# Mutational analysis of a minibinder against a Paenibacillaceae RNase H type-1 domain-containing protein

Target sequence: MDSSLHFLVKRAYATPSLRQNMMNSGMICMYSDFSGQKETNDCGIACCWVYRRNIYVDSKQVTVEQIGDSVHGELLAIVYSLEILGETLAEMETRPKIAMLYTDCSCIARLISKDSHLKPQYEEMRNQITATINGLKMFFPEISVRVKYISNHKKNNALHKIAHVAARKAIGKS

Starting minibinder sequence: MSVLTEEQKELVRSGKFDSFSGGIKTFGIKRYLLVTKFHDEDGSTSFSISMKTPEDIYSVTSSDPVDVLDDFLEVDDIVNKQ

In silico complex, binder last:
């Protein structure tokens, strides 16, 4: 199982279109993902991100409140990725001007919108995501942070797959 | 000003190109674009738009040429507002 993640990372470095994306010095590209289980509310969340010729992978185990709550899991992965972004930016000597976070949460635009009605269990996550984004804007006002739904055309790239496999690994699937 | 003409945007949307490049100078700042179509060994196609400024490189990639253009135009808009 560790060998499959390692293989995907090596393959991403060898893919010409992704290598060109990894040359980014003015922007950071991040992919969040979540992996759940049918029998427990323990879930994996992960972030795969690329910047200045390097691929980075961060993952951990979290608990969702209800088994199968994939929306809550995706929201936790978004918050985790934004926290990693903030920590990373704080340590950088030279910072990107743009950070793009792609998420598989299809309702992300609605969840971030001020005018949308949310179920109570998601309102806290909306508050957490927006507070994290606003904190990033306060500490790094020159950096544009975007959280976008990943299009089907980006799901097939190796970077998103690395995030998915890393999330699975975080819950012991290796 | 946009670094792509409307004709170039339509060319990207069509996906009917191998690659093209060009320099553009806006407000005394030279920017270089590289628009590339990749044919991966598994038979899939990817499109990339890379913009080099004197300070930074910005690159977006997608399997869909309309999607990659939309992402790039957002990136270009952000860069031009600074």
């Amino acid at each position: 199982m560790d060998s499959s993640l390692h293989f995907l990372v090596k393959r991403a470095y060898a893919t010409p279109s992704l290598r060109q994306n990894m040359m980014n010095s003015g922007m950071i590209c991040m992919y969040s993902d979540f992996s759940g289980q049918k029998e427990t509310n323990d879930c994996g969340i992960a972030c795969c991100w690329v910047y200045r010729r390097n691929i980075y992978v961060d993952s951990k185990q979290v608990t969702v409140e209800q088994i199968g709550d994939s929306v809550h899991g995706e929201l936790l992965a978004i918050v985790y990725s934004l926290e990693i972004l903030g920590e990373t930016l704080a340590e950088m000597e030279t910072r990107p001007k743009i950070a793009m976070l792609y998420t598989d949460c299809s309702c992300i635009a609605r969840l971030i919108s001020k005018d949308s009605h949310l179920k109570p269990q998601y309102e806290e996550m909306r508050n957490q995501i927006t507070a994290t984004i606003n904190g990033l804007k306060m500490f790094f006002p020159e950096i544009s942070v975007r959280v976008k739904y990943i299009s089907n055309h980006k799901k097939n790239n190796a970077l998103h797959k690395i995030a998915h496999v890393a999330a699975r690994k975080a819950i012991g699937k290796s | 000003m946009s670094v792509l003409t409307e004709e170039q945007k339509e060319l990207v949307r069509s996906g009917k190109f191998d690659s093209f490049s060009g320099g553009i100078k806006t407000f005394g700042i030279k920017r270089y674009l590289l628009v590339t179509k990749f044919h991966d060994e598994d038979g899939s196609t990817s499109f990339s738009i890379s913009m080099k400024t004197p300070e930074d490189i910005y690159s977006v990639t997608s399997s869909d040429p309309v999607d990659v253009l939309d992402d790039f135009l957002e990136v270009d808009d952000i860069v031009n507002k600074q």

All structures and binding effects described here were predicted by computation, and none was measured experimentally.

## Step 1

The binder was mutated from S to T at position 48 (strand 3) and from T to V at position 61 (strand 4). Predicted affinity increased, and this variant became the incumbent. T48 kept the hydrogen bond to target Q20 and added packing against target S17. V61 rested on target N21, which T61 had only grazed. Either added methyl group may have improved the fit.

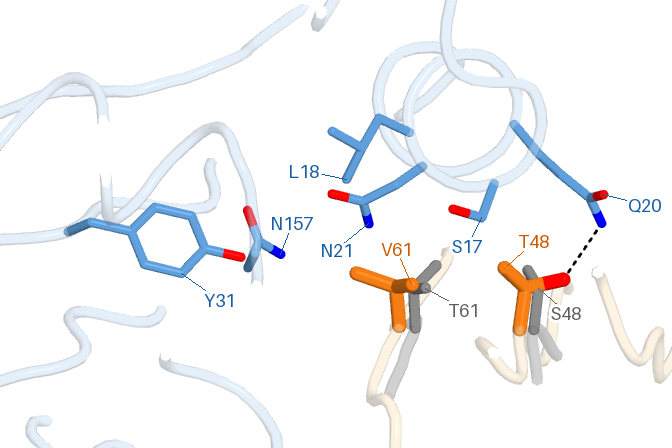
S to T at position 48 and T to V at position 61 near target S17, Q20 and N21, with old side chains gray, new ones orange and target residues blue. The close-ups each come from a single predicted structure, whose polar contacts are dashed; the description keeps to bonds found in a majority of the models.

## Step 2

Changing I to E at position 57 (strand 4) and D to V at position 71 (helix 2) was predicted to be strongly deleterious. No reliable complex emerged. I57 had contacted target M23 and formed backbone hydrogen bonds with target S25 and G26. D71 had hydrogen-bonded to target Y102 and formed salt bridges with target K148 and K154, interactions that a valine side chain cannot make.

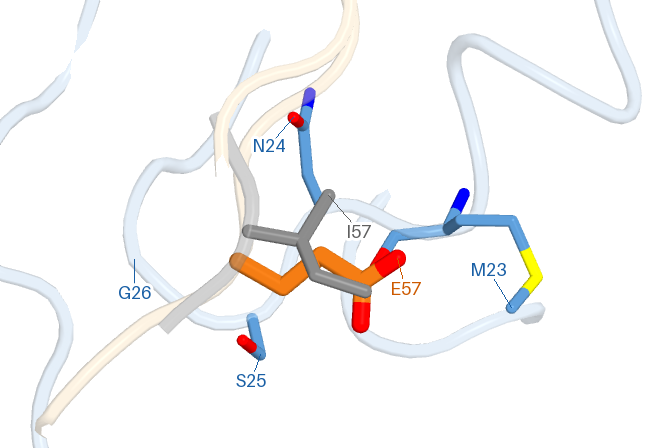
I to E at position 57, overlaid on the earlier pose, with target M23, S25 and G26.

## Step 3

The mutations T to D at position 36 (strand 2) and I to T at position 57 were predicted to be neutral. D36 gained a hydrogen bond to target Q20, while binder F38 lost its packing there. T57 gave up the contact with target M23 but preserved the backbone hydrogen bonds, suggesting that these mattered more than the hydrophobic contact.

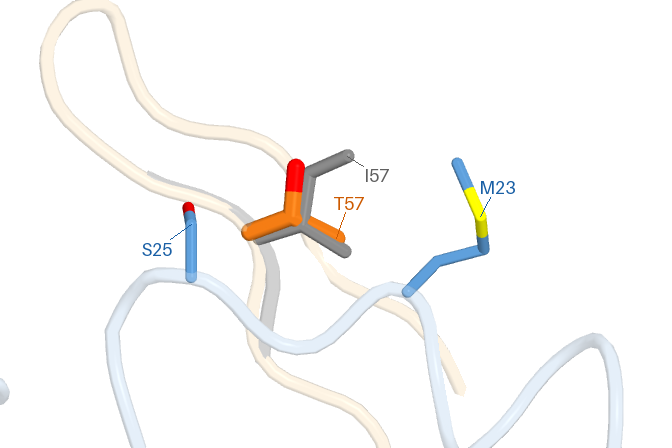
I to T at position 57, with target M23 and S25.

## Step 4

With L to F at position 34 (strand 2) and S to D at position 59 (strand 4), predicted affinity was essentially unchanged. L34 had scarcely reached target Q20, and F34 made no stable contact. D59 retained the backbone hydrogen bonds to target N21 and N24, adding a side-chain bond to N21 and packing on target Q20, without evident benefit.

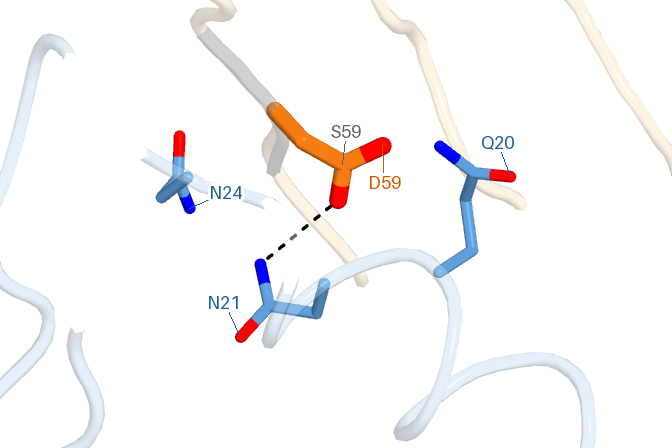
S to D at position 59, with target Q20, N21 and N24.

## Step 5

A variant carrying D to V at position 71 and I to F at position 78, both in helix 2, was predicted to bind much more weakly. Its placement on the target was uncertain. I78 had lain against target I98, S144 and R146, where a ring may have been too bulky. However, both variants containing V71 fared badly, pointing to the lost salt bridges as a possible shared cause.

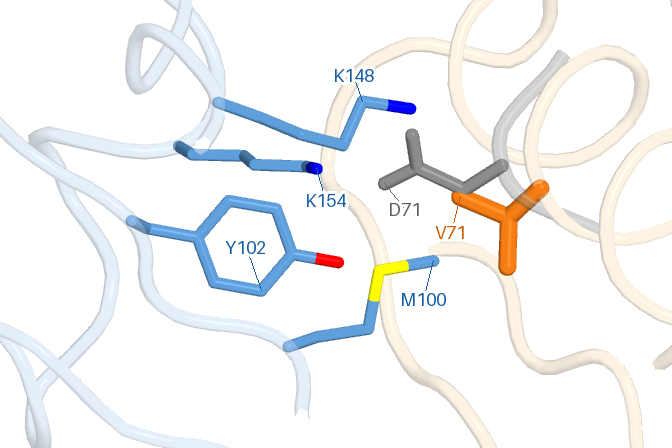
D to V at position 71, overlaid on the earlier pose, with target Y102, K148 and K154.

## Step 6

Mutating L to Y at position 34 and S to E at position 46 (strand 3) had no appreciable effect on predicted binding. Y34 remained marginal to target Q20, while the longer E46 packed against target S17, which S46 had only brushed. Both positions appeared peripheral.

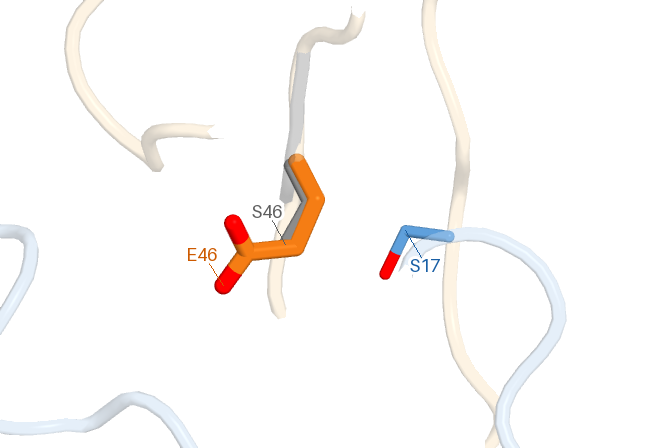
S to E at position 46, with target S17.

## Step 7

S to D at position 59, now paired with S to D at loop position 63, was predicted to be neutral. D59 repeated its contacts from step 4. D63 hydrogen-bonded to target H153 itself, whereas S63 had bonded to its backbone. Exchanging one polar contact for another apparently gained little.

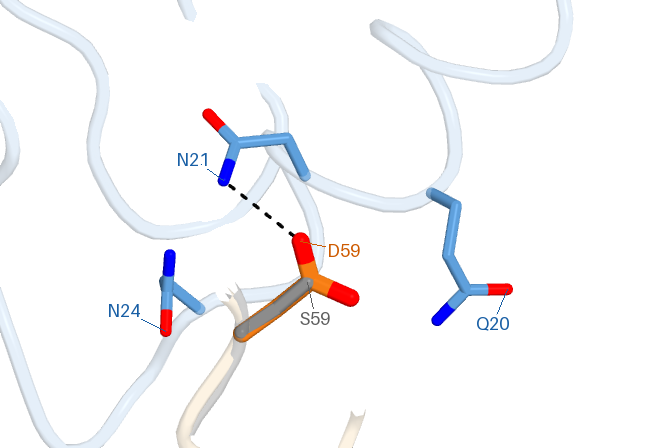
S to D at position 59, with target Q20, N21 and N24.

## Step 8

Together, F to M at position 38 (strand 2) and D to Y at loop position 64 were predicted to diminish binding sharply. The complex could not be modelled with confidence. F38 had covered target P16, S17 and Q20, and D64 had rested against target H153. Losing the ring at one site or replacing a small acid with a ring at the other could have been responsible.

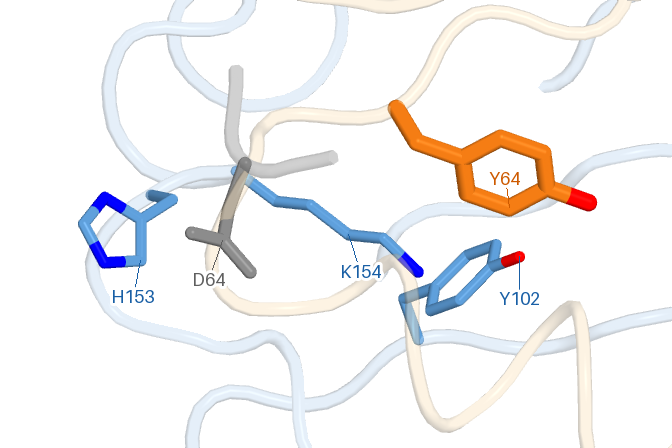
D to Y at position 64, overlaid on the earlier pose, with target Y102, H153 and K154.

## Step 9

Y to V at position 58 (strand 4) was combined with V to F at position 75 (helix 2). Predicted affinity decreased greatly. Both original residues had packed on the hydrophobic target residues M27 and I98. V58 still touched target G26 and M27 but no longer reached I98, while F75 kept both partners. Shrinking one side chain and enlarging the other may have spoiled their joint fit.

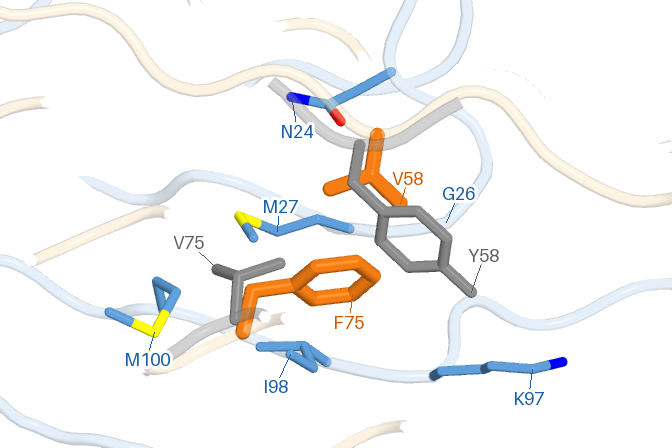
Y to V at position 58 and V to F at position 75, with target G26, M27 and I98.

## Step 10

Two mutations in strand 2, L to F at position 33 and F to H at position 38, were predicted to boost binding. This variant replaced the incumbent. Position 33 had no persistent target contact before or after. H38 lost target P16 but stayed against target S17 and Q20, adding a hydrogen bond to the latter. Binder T48 and S59 also gained contacts with Q20. A polar ring plausibly suited this polar surface, although an indirect contribution from F33 could not be excluded.

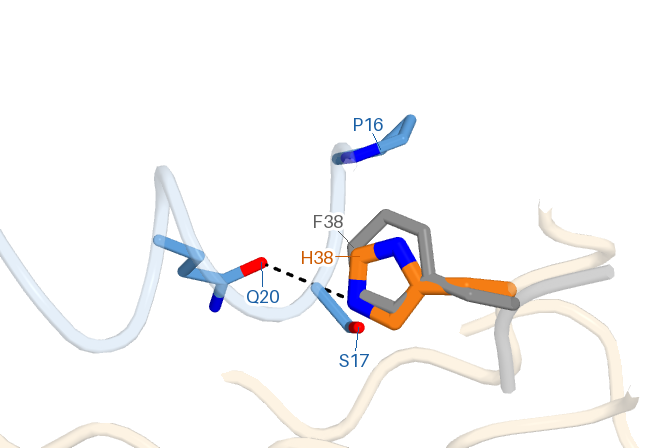
F to H at position 38, with target P16, S17 and Q20.

## Step 11

The pair S to N at position 46 and I to V at position 57 was predicted to be highly deleterious. N46 stayed marginal to target S17. V57 lost the packing on target M23 and the backbone bonds to target S25 and G26, and binder S59 lost its bonds to target Q20 and N21. Strand 4 seemed to have loosened, but the contacts did not explain why the similarly sized T57 had been tolerated.

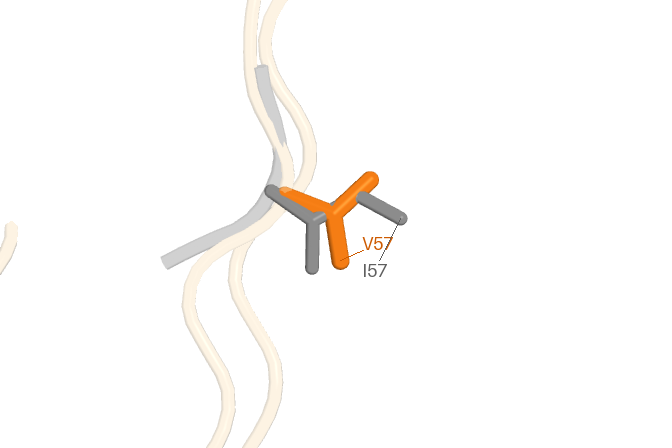
I to V at position 57, with the earlier binder overlaid on the new pose and no target residue close enough to be drawn.

## Step 12

After S to Q at position 59 and V to R at position 75, predicted affinity decreased steeply. No dependable binding mode was found. S59 had fitted against target N21 and bonded to the backbone of target Q20, perhaps leaving little room for glutamine. R75 introduced a long, charged side chain where valine had met target M27 and I98.

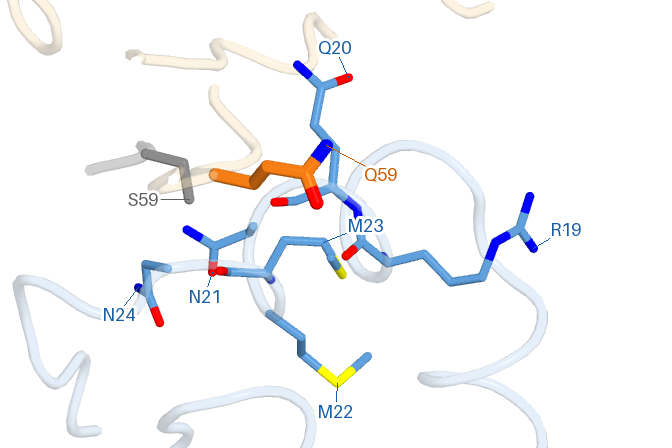
S to Q at position 59, overlaid on the earlier pose, with target Q20, N21 and N24.

## Step 13

The variant with V to T at position 61 and V to Y at position 79 (helix 2) was predicted to bind more weakly. The restored T61 still packed on target N21, and position 79 traded a glancing contact with target I98 for one with target K97. Elsewhere, binder D40 lost target T15 and S17, binder T48 lost S17, and binder K81 approached the like-charged target R146. These indirect changes may have accounted for the decline.

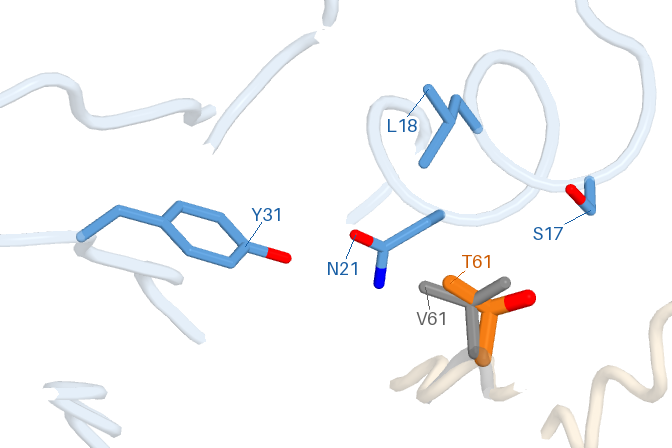
V to T at position 61, with target S17, L18, N21 and Y31.

## Step 14

S to N at position 50 (strand 3), together with D to Y at position 64, was predicted to diminish binding severely. The binder had no well-defined position on the target. S50 had hydrogen-bonded to target Q20, and the longer asparagine may not have fitted. The recurrence of Y64 from step 8 also suggested that tyrosine was poorly suited beside target H153.

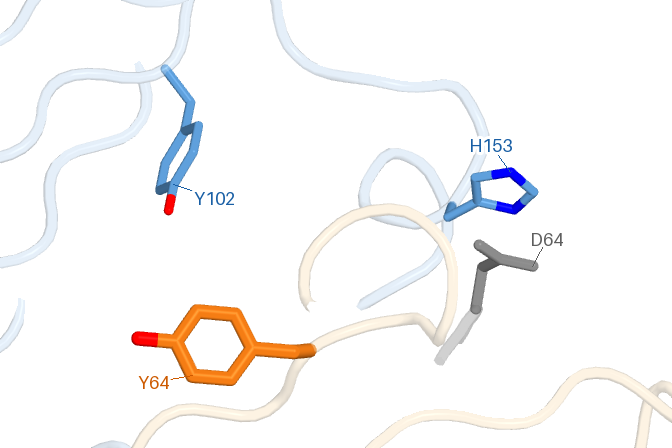
D to Y at position 64, overlaid on the earlier pose, with target Y102 and H153.

## Step 15

Introducing S to H at position 59 and E to D at position 74 (helix 2) gave a design predicted to bind far more weakly. No convincing complex was obtained. E74 had formed salt bridges with target R146 and K148, which the shorter aspartate might not reach. Histidine could also have crowded target Q20 and N21.

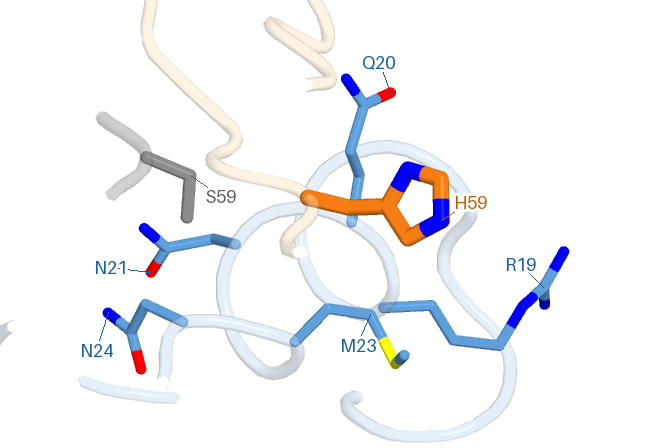
S to H at position 59, overlaid on the earlier pose, with target Q20, N21 and N24.

## Step 16

The combination of S to Q at position 59 and E to R at position 74 was predicted to be strongly deleterious. Its binding mode was unresolved. R74 reversed the charge facing target R146 and K148, presumably turning attraction into repulsion. Q59 again accompanied a large loss, though it was never tested alone.

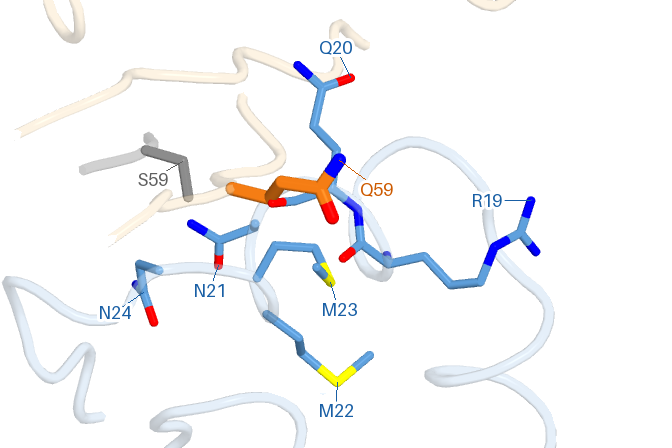
S to Q at position 59, overlaid on the earlier pose, with target Q20, N21 and N24.

## The resulting design

The best design was that of step 10, carrying F33, H38, T48 and V61. It was predicted to bind more tightly than the starting design, with a confidently modelled interface.

Final sequence: MSVLTEEQKELVRSGKFDSFSGGIKTFGIKRYFLVTKHHDEDGSTSFTISMKTPEDIYSVVSSDPVDVLDDFLEVDDIVNKQ

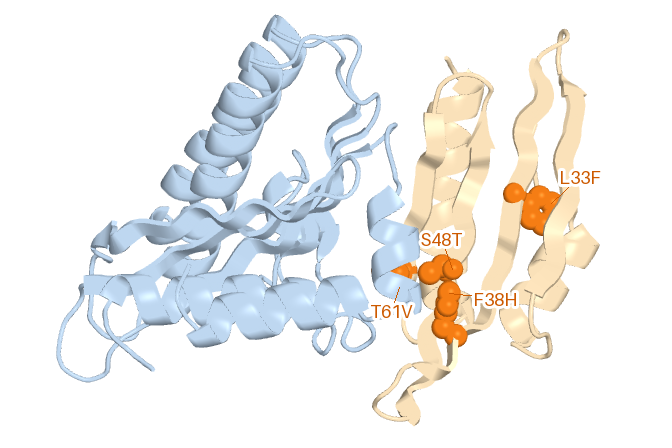
The final complex, with the target pale blue, the binder pale orange and side chains that differ from the start as orange spheres.

## What the predictions favored

Because mutations came in pairs, individual preferences remained inferences. The predictions favored a binder whose strand 4 kept backbone hydrogen bonds from position 57 to target S25 and G26. Isoleucine or threonine supported these, whereas designs with valine or glutamate there fared poorly. Position 59 accepted the short polar residues serine and aspartate, but apparently not glutamine or histidine.

The polar surface around target S17 and Q20 suited hydrogen-bonding side chains that also packed closely, namely binder H38, T48 and S50, with V61 against target N21. The hydrophobic patch at target M27 and I98 favored binder Y58, V75 and I78 at their original sizes. Basic target residues R146, K148 and K154 were matched by the binder acids D67, D71 and E74.

The changes to avoid, on these predictions, were removing the charge at position 71, shortening or reversing the acid at position 74, adding bulk or charge at the hydrophobic patch, and placing tyrosine at position 64 beside target H153.